Client: What is the target, and where does the binder sit?

Consultant: It is an isoleucine patch superfamily enzyme of the carbonic anhydrase/acetyltransferase group. An 84-residue minibinder lays its first two helices across a site made mostly of loops and strands.

Client: The target sequence is: MTRFVSGEDCTIADDATIDHGEFAEPTRIGADATIRAGSIVYGDVTIGDGFTTGHDVLIREGTTIGDDVLVGTKTVIDGETTIGSHVSLQTNVYVPTETTIGDNVFVGPGAVMTNDEYPIRTETDLEGPTLEDGASVGANATILPGVTVGKNAFVAAGAVVVEDVPADSLAVGAPAGTQPLPDPLEGPNQLE

My starting binder, the initial baseline for mutations, is: SNEDATYDKQVIKGYKMFLENLQSLVAKAGDDKEMQALLLEALGETMEALLEDAEEEEINPELVQGAMKVMEAFYAEIQEMIAS

This is the structural model for those sequences.
């Protein structure tokens, strides 16, 4: 008897593993999901409608994912994480535990998020990053623990972000500097 | 396969969303030529990442070409903004 719950019109590869592990809550997936070969989704994961994976994706427990999310090939969501709707995690992204990702977020291939500033410290100090609504993270960027990438902020490819990126700002370099754009309230929508 | 076609479309939809996010930033930059140039470079880097990722995953080349045409048009638009 299959324990996991899914909506209508899901396509799940024969060799994908769903509801992995022994958790009190099963895997829950909405309608129209496509889960491709080699992917593993743990129990205690709740996913909305329109979910799509590439190959060999790992999604660990304690995780909620909204609607219309892409998780690219070889991407790892390492658990205890909240992801909103209309999120695109491209190929080979790492999302550590305690991460929060809002709505309309793009994360380019090879980006690495981290949650342990001092790896030898106690586990109670883990703090994943926060990617706020509309944020974009370029390919192969690194986001350090506890960093917030603000609303509509843009992290350039290869950047190493060591501190918060304000809303509507561009982070560039290793370590990244930030270059704010003009106040959003000065934009066309505000002047009409 | 149907699964491959769905995945390819979702990859490209992600880059389209990236482009929409970048368009918002370009609008907020207004006439700031230095910021326009930095955003142009970011767009170029993302176009390169799409081509590399698409080659590695064998994404449907027609979808990739369509996305690239849209990004190239926006790239040219920003170049004209900088030059004006």
């Amino acid at each position: 008897m299959t324990r996991f719950v899914s909506g209508e019109d899901c396509t799940i590869a024969d060799d994908a593993t769903i509801d992995h592990g022994e958790f009190a809550e099963p895997t829950r997936i909405g309608a129209d999901a496509t889960i491709r070969a080699g992917s593993i989704v743990y129990g205690d994961v709740t996913i909305g409608d329109g979910f799509t994976t590439g190959h060999d994706v790992l999604i660990r427990e304690g995780t909620t994912i909204g609607d219309d999310v892409l998780v690219g090939t070889k991407t790892v969501i390492d658990g205890e994480t909240t992801i909103g709707s209309h999120v695109s995690l491209q190929t080979n992204v790492y999302v550590p535990t305690e991460t929060t990702i809002g709505d309309n977020v793009f994360v380019g291939p090879g980006a690495v998020m981290t949650n342990d500033e001092y790896p030898i410290r106690t586990e109670t100090d883990l703090e994943g990053p926060t990617l706020e609504d509309g944020a974009s993270v370029g390919a192969n960027a690194t986001i350090l623990p506890g960093v917030t990438v603000g609303k509509n902020a843009f992290v350039a490819a290869g950047a190493v972000v060591v501190e918060d990126v304000p809303a509507d700002s561009l982070a560039v370099g290793a370590p990244a500097g930030t270059q704010p754009l003009p106040d959003p309230l000065e934009g066309p929508n505000q002047l009409e | 396969s149907n699964e491959d076609a769905t995945y390819d479309k979702q990859v490209i939809k992600g880059y389209k969303m990236f482009l929409e996010n970048l368009q918002s930033l370009v609008a907020k930059a207004g006439d700031d030529k230095e910021m326009q140039a930095l955003l142009l470079e970011a767009l170029g880097e993302t176009m390169e990442a799409l081509l590399e990722d698409a080659e590695e995953e064998e994404i449907n080349p027609e979808l990739v070409q369509g996305a690239m045409k849209v990004m190239e048009a926006f790239y040219a638009e920003i170049q004209e903004m900088i030059a004006s």

Consultant: Nothing here is assayed; every structure and binding effect is a model's prediction.

Client: Does the p.Gly14Ile mutant enhance binding?

Consultant: No, predicted binding falls sharply. Binder Gly14, in helix 1, just grazes target Ser88, Gln90 and Phe106. The mutant has no reliable modelled placement, but a branched side chain probably cannot fit where glycine does.

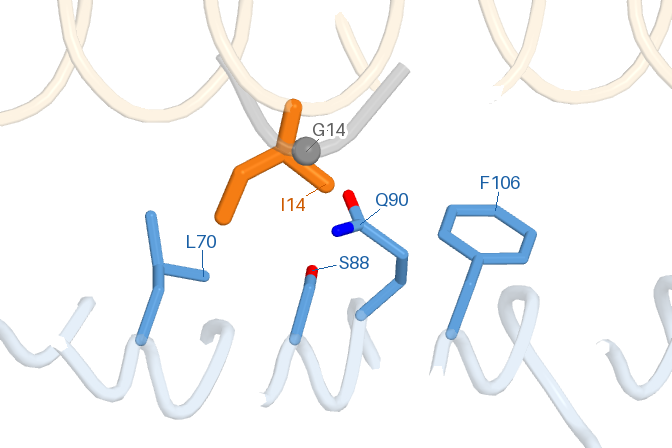
The p.Gly14Ile site, old residue gray and new orange, with target Leu70, Ser88, Gln90 and Phe106 in blue. Each close-up shows one of several predicted models, with close polar atoms joined by dashes; the discussion ignores those that don't recur across predictions.

Client: Would I regret ordering p.Tyr7His with p.Gln10Ile?

Consultant: Probably; predicted binding gets far worse. In helix 1, binder Tyr7 rests against target Arg36, Thr52, Thr53, Gly54, Leu70 and Gly72 and hydrogen-bonds to Thr73. Histidine reaches only Arg36 and Thr52. Binder Ile10 keeps glutamine's contacts, while Val11 loses its backbone hydrogen bond to target Gln90. The smaller ring is the likelier cause, though neither mutation is isolated.

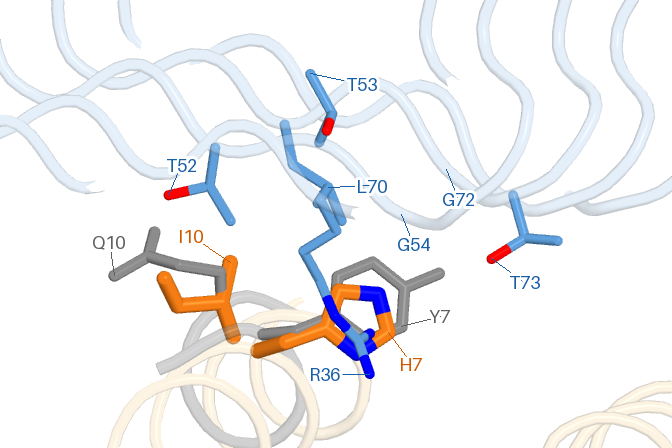
Mutations p.Tyr7His and p.Gln10Ile with target Arg36, Thr52, Leu70 and Thr73.

Client: What's the binding outcome of p.Ala27Lys?

Consultant: No meaningful predicted shift. Neither residue at this helix 1 position steadily touches the target, so the added charge presumably has no partner.

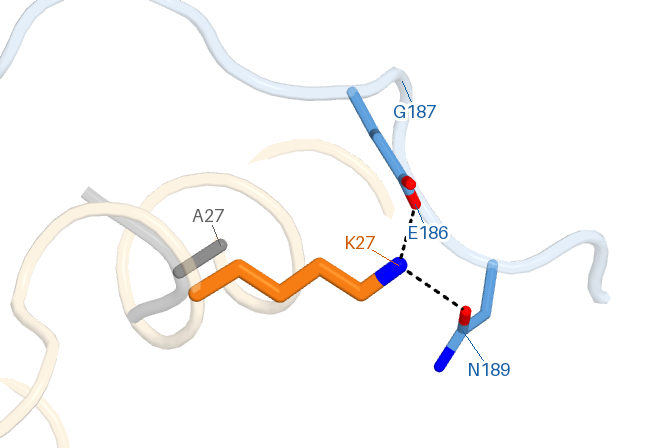
Mutation p.Ala27Lys, old binder overlaid on the new pose, with target Glu186, Gly187 and Asn189.

Client: What does p.Tyr7Ala do to binding?

Consultant: It weakens predicted binding. Alanine touches only target Arg36, giving up the ring's broad packing and both hydrogen bonds to Thr73.

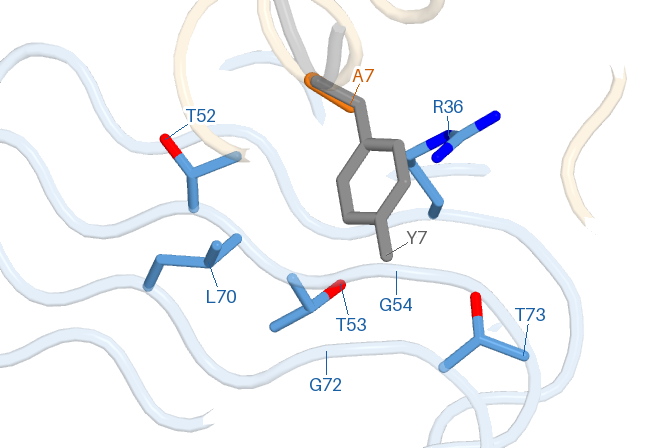
Mutation p.Tyr7Ala with target Arg36, Thr52 and Thr73.

Client: Does p.Leu25Met enhance binding?

Consultant: Yes, it enhances predicted binding and becomes the baseline. In helix 1, methionine keeps leucine's contacts with target Phe154 and Leu181 and adds Ala153. Binder Lys28 and Leu39 also gain target Leu181 and Leu170, respectively. A flexible, unbranched chain may settle more easily into this hydrophobic patch.

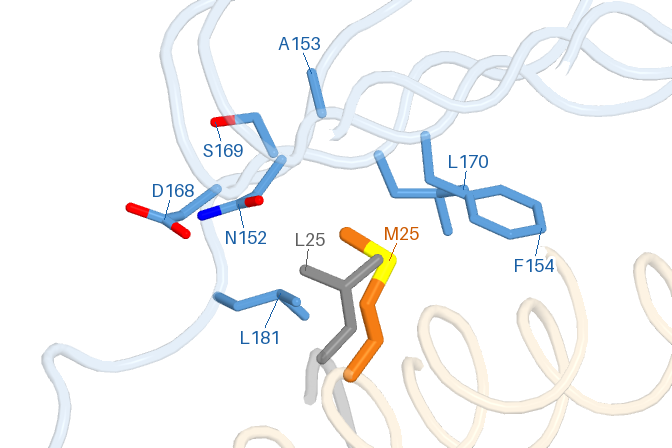
Mutation p.Leu25Met with target Ala153, Phe154 and Leu181.

Client: Would I regret ordering p.Tyr7Leu with p.Ala42Asp?

Consultant: Probably; modelled binding gets worse. Binder Leu7 retains target Arg36, Thr52 and Gly54, but its side chain cannot hydrogen-bond to Thr73. In helix 2, binder Asp42 keeps target Phe154, adds Ala156 and bonds to Ala157's backbone, while binder Glu56 gains a salt bridge to target Lys74. Losing tyrosine may outweigh those gains, or burying aspartate may itself be costly.

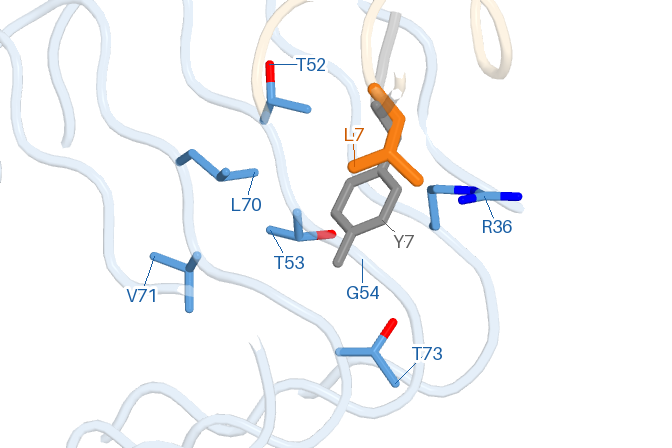
Mutation p.Tyr7Leu with target Arg36, Thr52, Gly54 and Thr73.

Client: What's the outcome of p.Tyr7Glu with p.Glu34Gln?

Consultant: A large reduction in predicted binding. Binder Glu7 forms a salt bridge with target Arg36 and a hydrogen bond with Thr73, but packs only against Gly54. Binder position 34, in helix 2, loses just a glancing contact with target Gln179. This suggests polar bonds cannot replace the ring's packing.

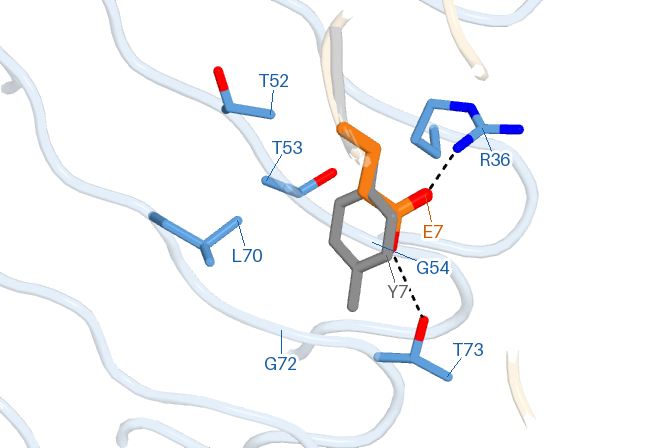
Mutation p.Tyr7Glu with target Arg36, Gly54 and Thr73.

Client: What does p.Gln10Met do?

Consultant: Nothing notable; predicted binding holds steady. Both side chains lie against target Thr52 and Leu70, so glutamine's amide seems dispensable.

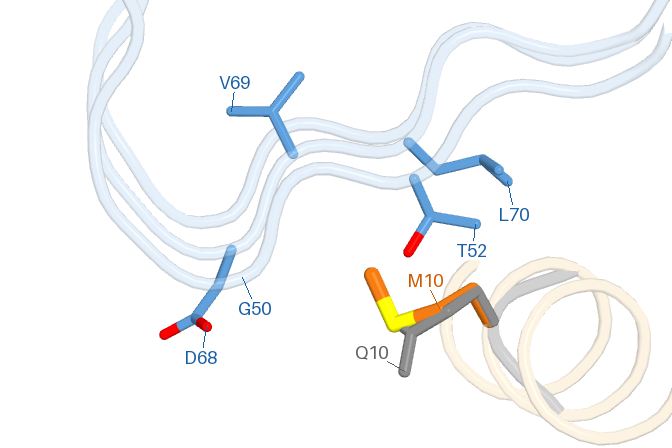
Mutation p.Gln10Met with target Thr52 and Leu70.

Client: Does p.Glu57Thr enhance binding?

Consultant: No, predicted binding is essentially unaltered. This helix 2 position still touches target Thr73 but loses its hydrogen bonds to Thr73 and Thr91. Those may be worth little more than bonds to water.

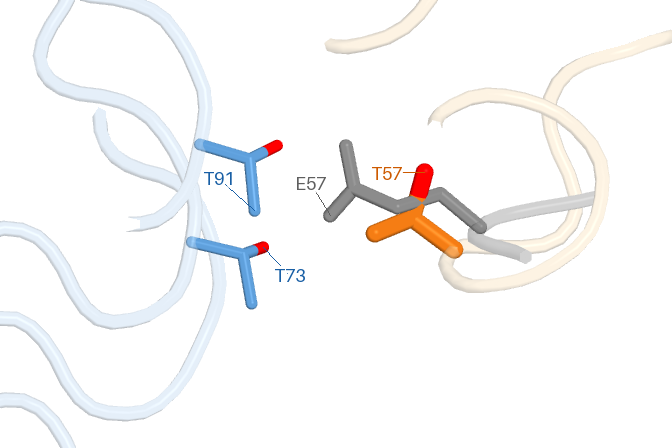
Mutation p.Glu57Thr with target Thr73 and Thr91.

Client: Would I regret ordering p.Asp53Gln with p.Val70Glu?

Consultant: No, the pair improves predicted binding, and both join the baseline. In helix 2, binder Asp53 hydrogen-bonds to target Thr91 and touches Pro109; the longer, neutral glutamine bonds to Gln90 and rests against Thr91. Binder position 70, in helix 3, makes no lasting target contact either way. The contacts point toward glutamine, but the two effects are not separated.

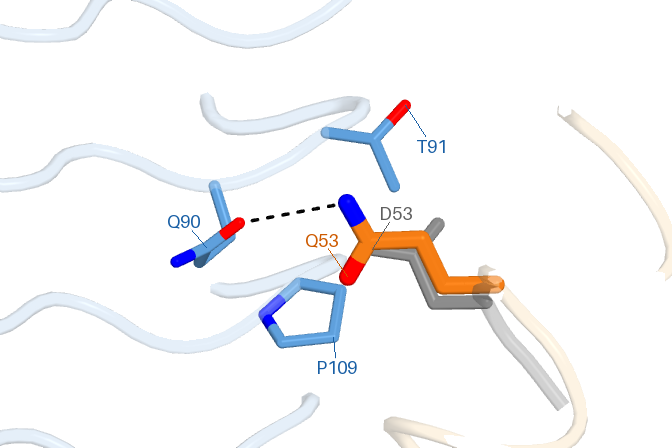
Mutation p.Asp53Gln with target Gln90, Thr91 and Pro109.

Client: What's the outcome of p.Asp4Gly with p.Phe18Lys?

Consultant: No meaningful shift in computed binding. Both sit in helix 1. Glycine gives up the salt bridge to target Arg36, while lysine keeps phenylalanine's contacts with target Phe106 and Phe154, presumably through its hydrocarbon stem. Neither bridge nor ring looks essential, although opposing effects could cancel.

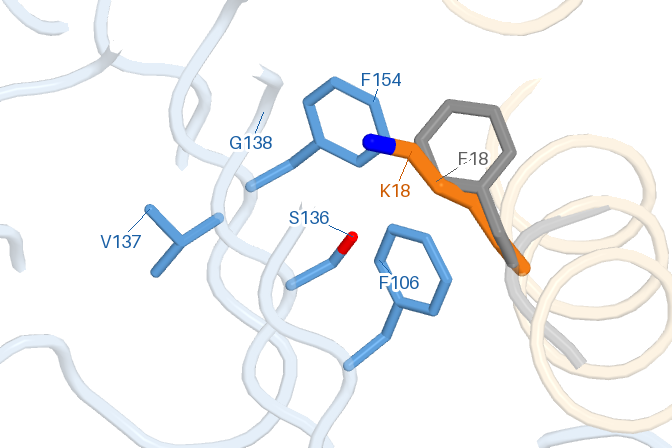
Mutation p.Phe18Lys with target Phe106 and Phe154.

Client: What does p.Glu3Ala with p.Met25Leu do?

Consultant: Nothing notable; predicted binding holds, and the baseline stays. Early in helix 1, alanine only brushes target Thr11 and Thr34, where glutamate packs. Leucine keeps target Phe154 and trades Leu181 for Asp168. Methionine's earlier advantage may depend on context or be offset by alanine; the contacts don't settle it.

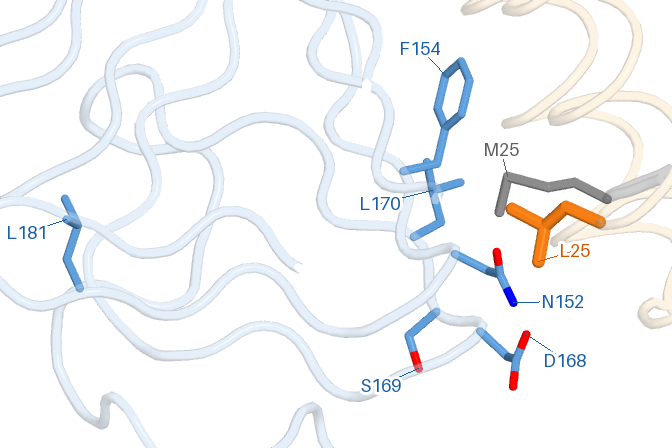
Mutation p.Met25Leu with target Phe154, Asp168 and Leu181.

Client: Does p.Gly14Ile enhance binding on the current baseline?

Consultant: No, it greatly reduces predicted binding. Isoleucine presses against target Ser88, Gln90 and Phe106, and the binder shifts. Despite new contacts elsewhere, binder Val11 loses its bond to target Gln90, and binder Tyr15 leaves target Gln90 and Phe106. The added bulk appears to push helix 1 out of place.

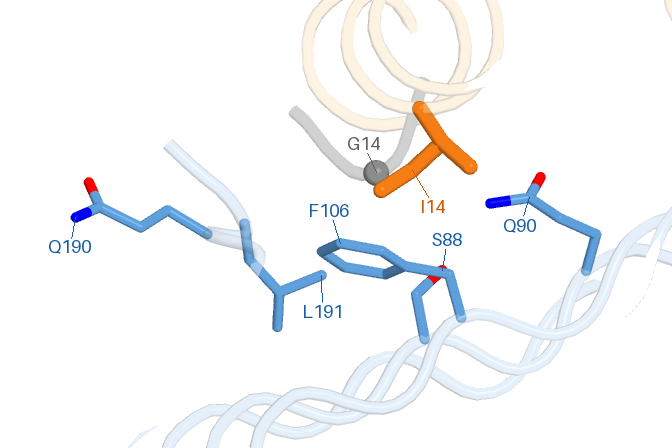
Mutation p.Gly14Ile with target Ser88, Gln90 and Phe106.

Client: Would I regret ordering p.Phe18Ala?

Consultant: No, it improves predicted binding and joins the baseline. Alanine keeps target Phe106 but loses Phe154, and binder Met17 and Met35 shed some packing. However, binder Asn21 gains hydrogen bonds to the backbones of target Gly134 and Ala153. Removing the ring plausibly lets the helix sit closer.

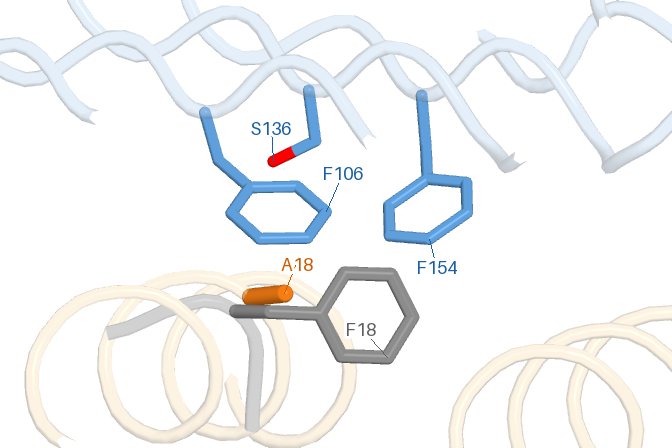
Mutation p.Phe18Ala with target Phe106, Ser136 and Phe154.

Client: What's the outcome of p.Glu3Leu?

Consultant: No meaningful shift in predicted binding. Leucine meets target Thr11 and Thr34 just as glutamate does, suggesting charge matters little here.

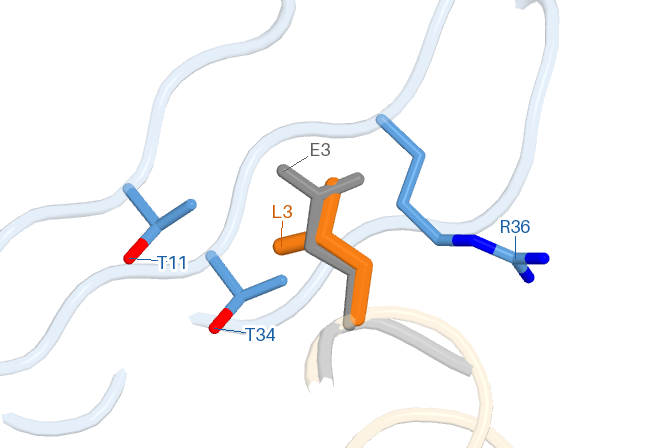
Mutation p.Glu3Leu with target Thr11, Thr34 and Arg36.

Client: What does p.Glu3Phe do?

Consultant: Nothing notable; modelled binding holds steady. The ring additionally reaches target Ile12, Ala13 and Arg36, but extra contact so near the binder's end apparently adds little.

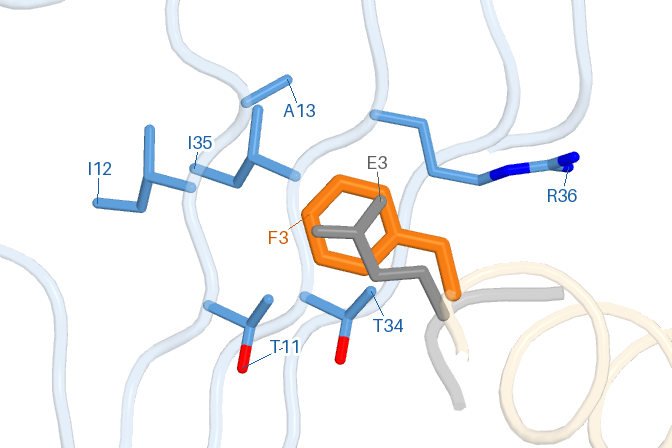
Mutation p.Glu3Phe with target Thr11, Ile12, Ala13, Thr34 and Arg36.

Client: Which design ranks highest overall?

Consultant: The one carrying p.Phe18Ala, p.Leu25Met, p.Asp53Gln and p.Val70Glu. Its predicted binding is far better than the start's, and its interface is confidently modelled.

Its sequence is: SNEDATYDKQVIKGYKMALENLQSMVAKAGDDKEMQALLLEALGETMEALLEQAEEEEINPELVQGAMKEMEAFYAEIQEMIAS

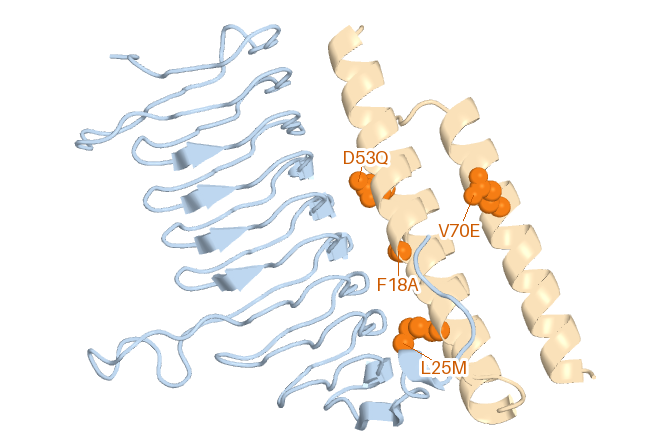
The final complex, target pale blue and binder pale orange, with side chains that differ from the start as orange spheres.

Client: So what does this target want from a binder?

Consultant: The predictions favor tyrosine at binder position 7, combining broad ring packing with hydrogen bonds to target Thr73. They favor small residues facing target Phe106: glycine at binder position 14 and alanine at 18, with Asn21 bonding to the target backbone. Methionine at binder position 25 suits target Phe154 and Leu181, though its edge over leucine is uncertain. Binder Gln53, which reaches target Gln90, is favored together with binder Glu70.

Binder positions 3, 10, 27 and 57 tolerate the single mutations described without benefiting. The predictions argue against bulk at position 14, against replacing Tyr7, and against assuming that more contacts mean tighter binding.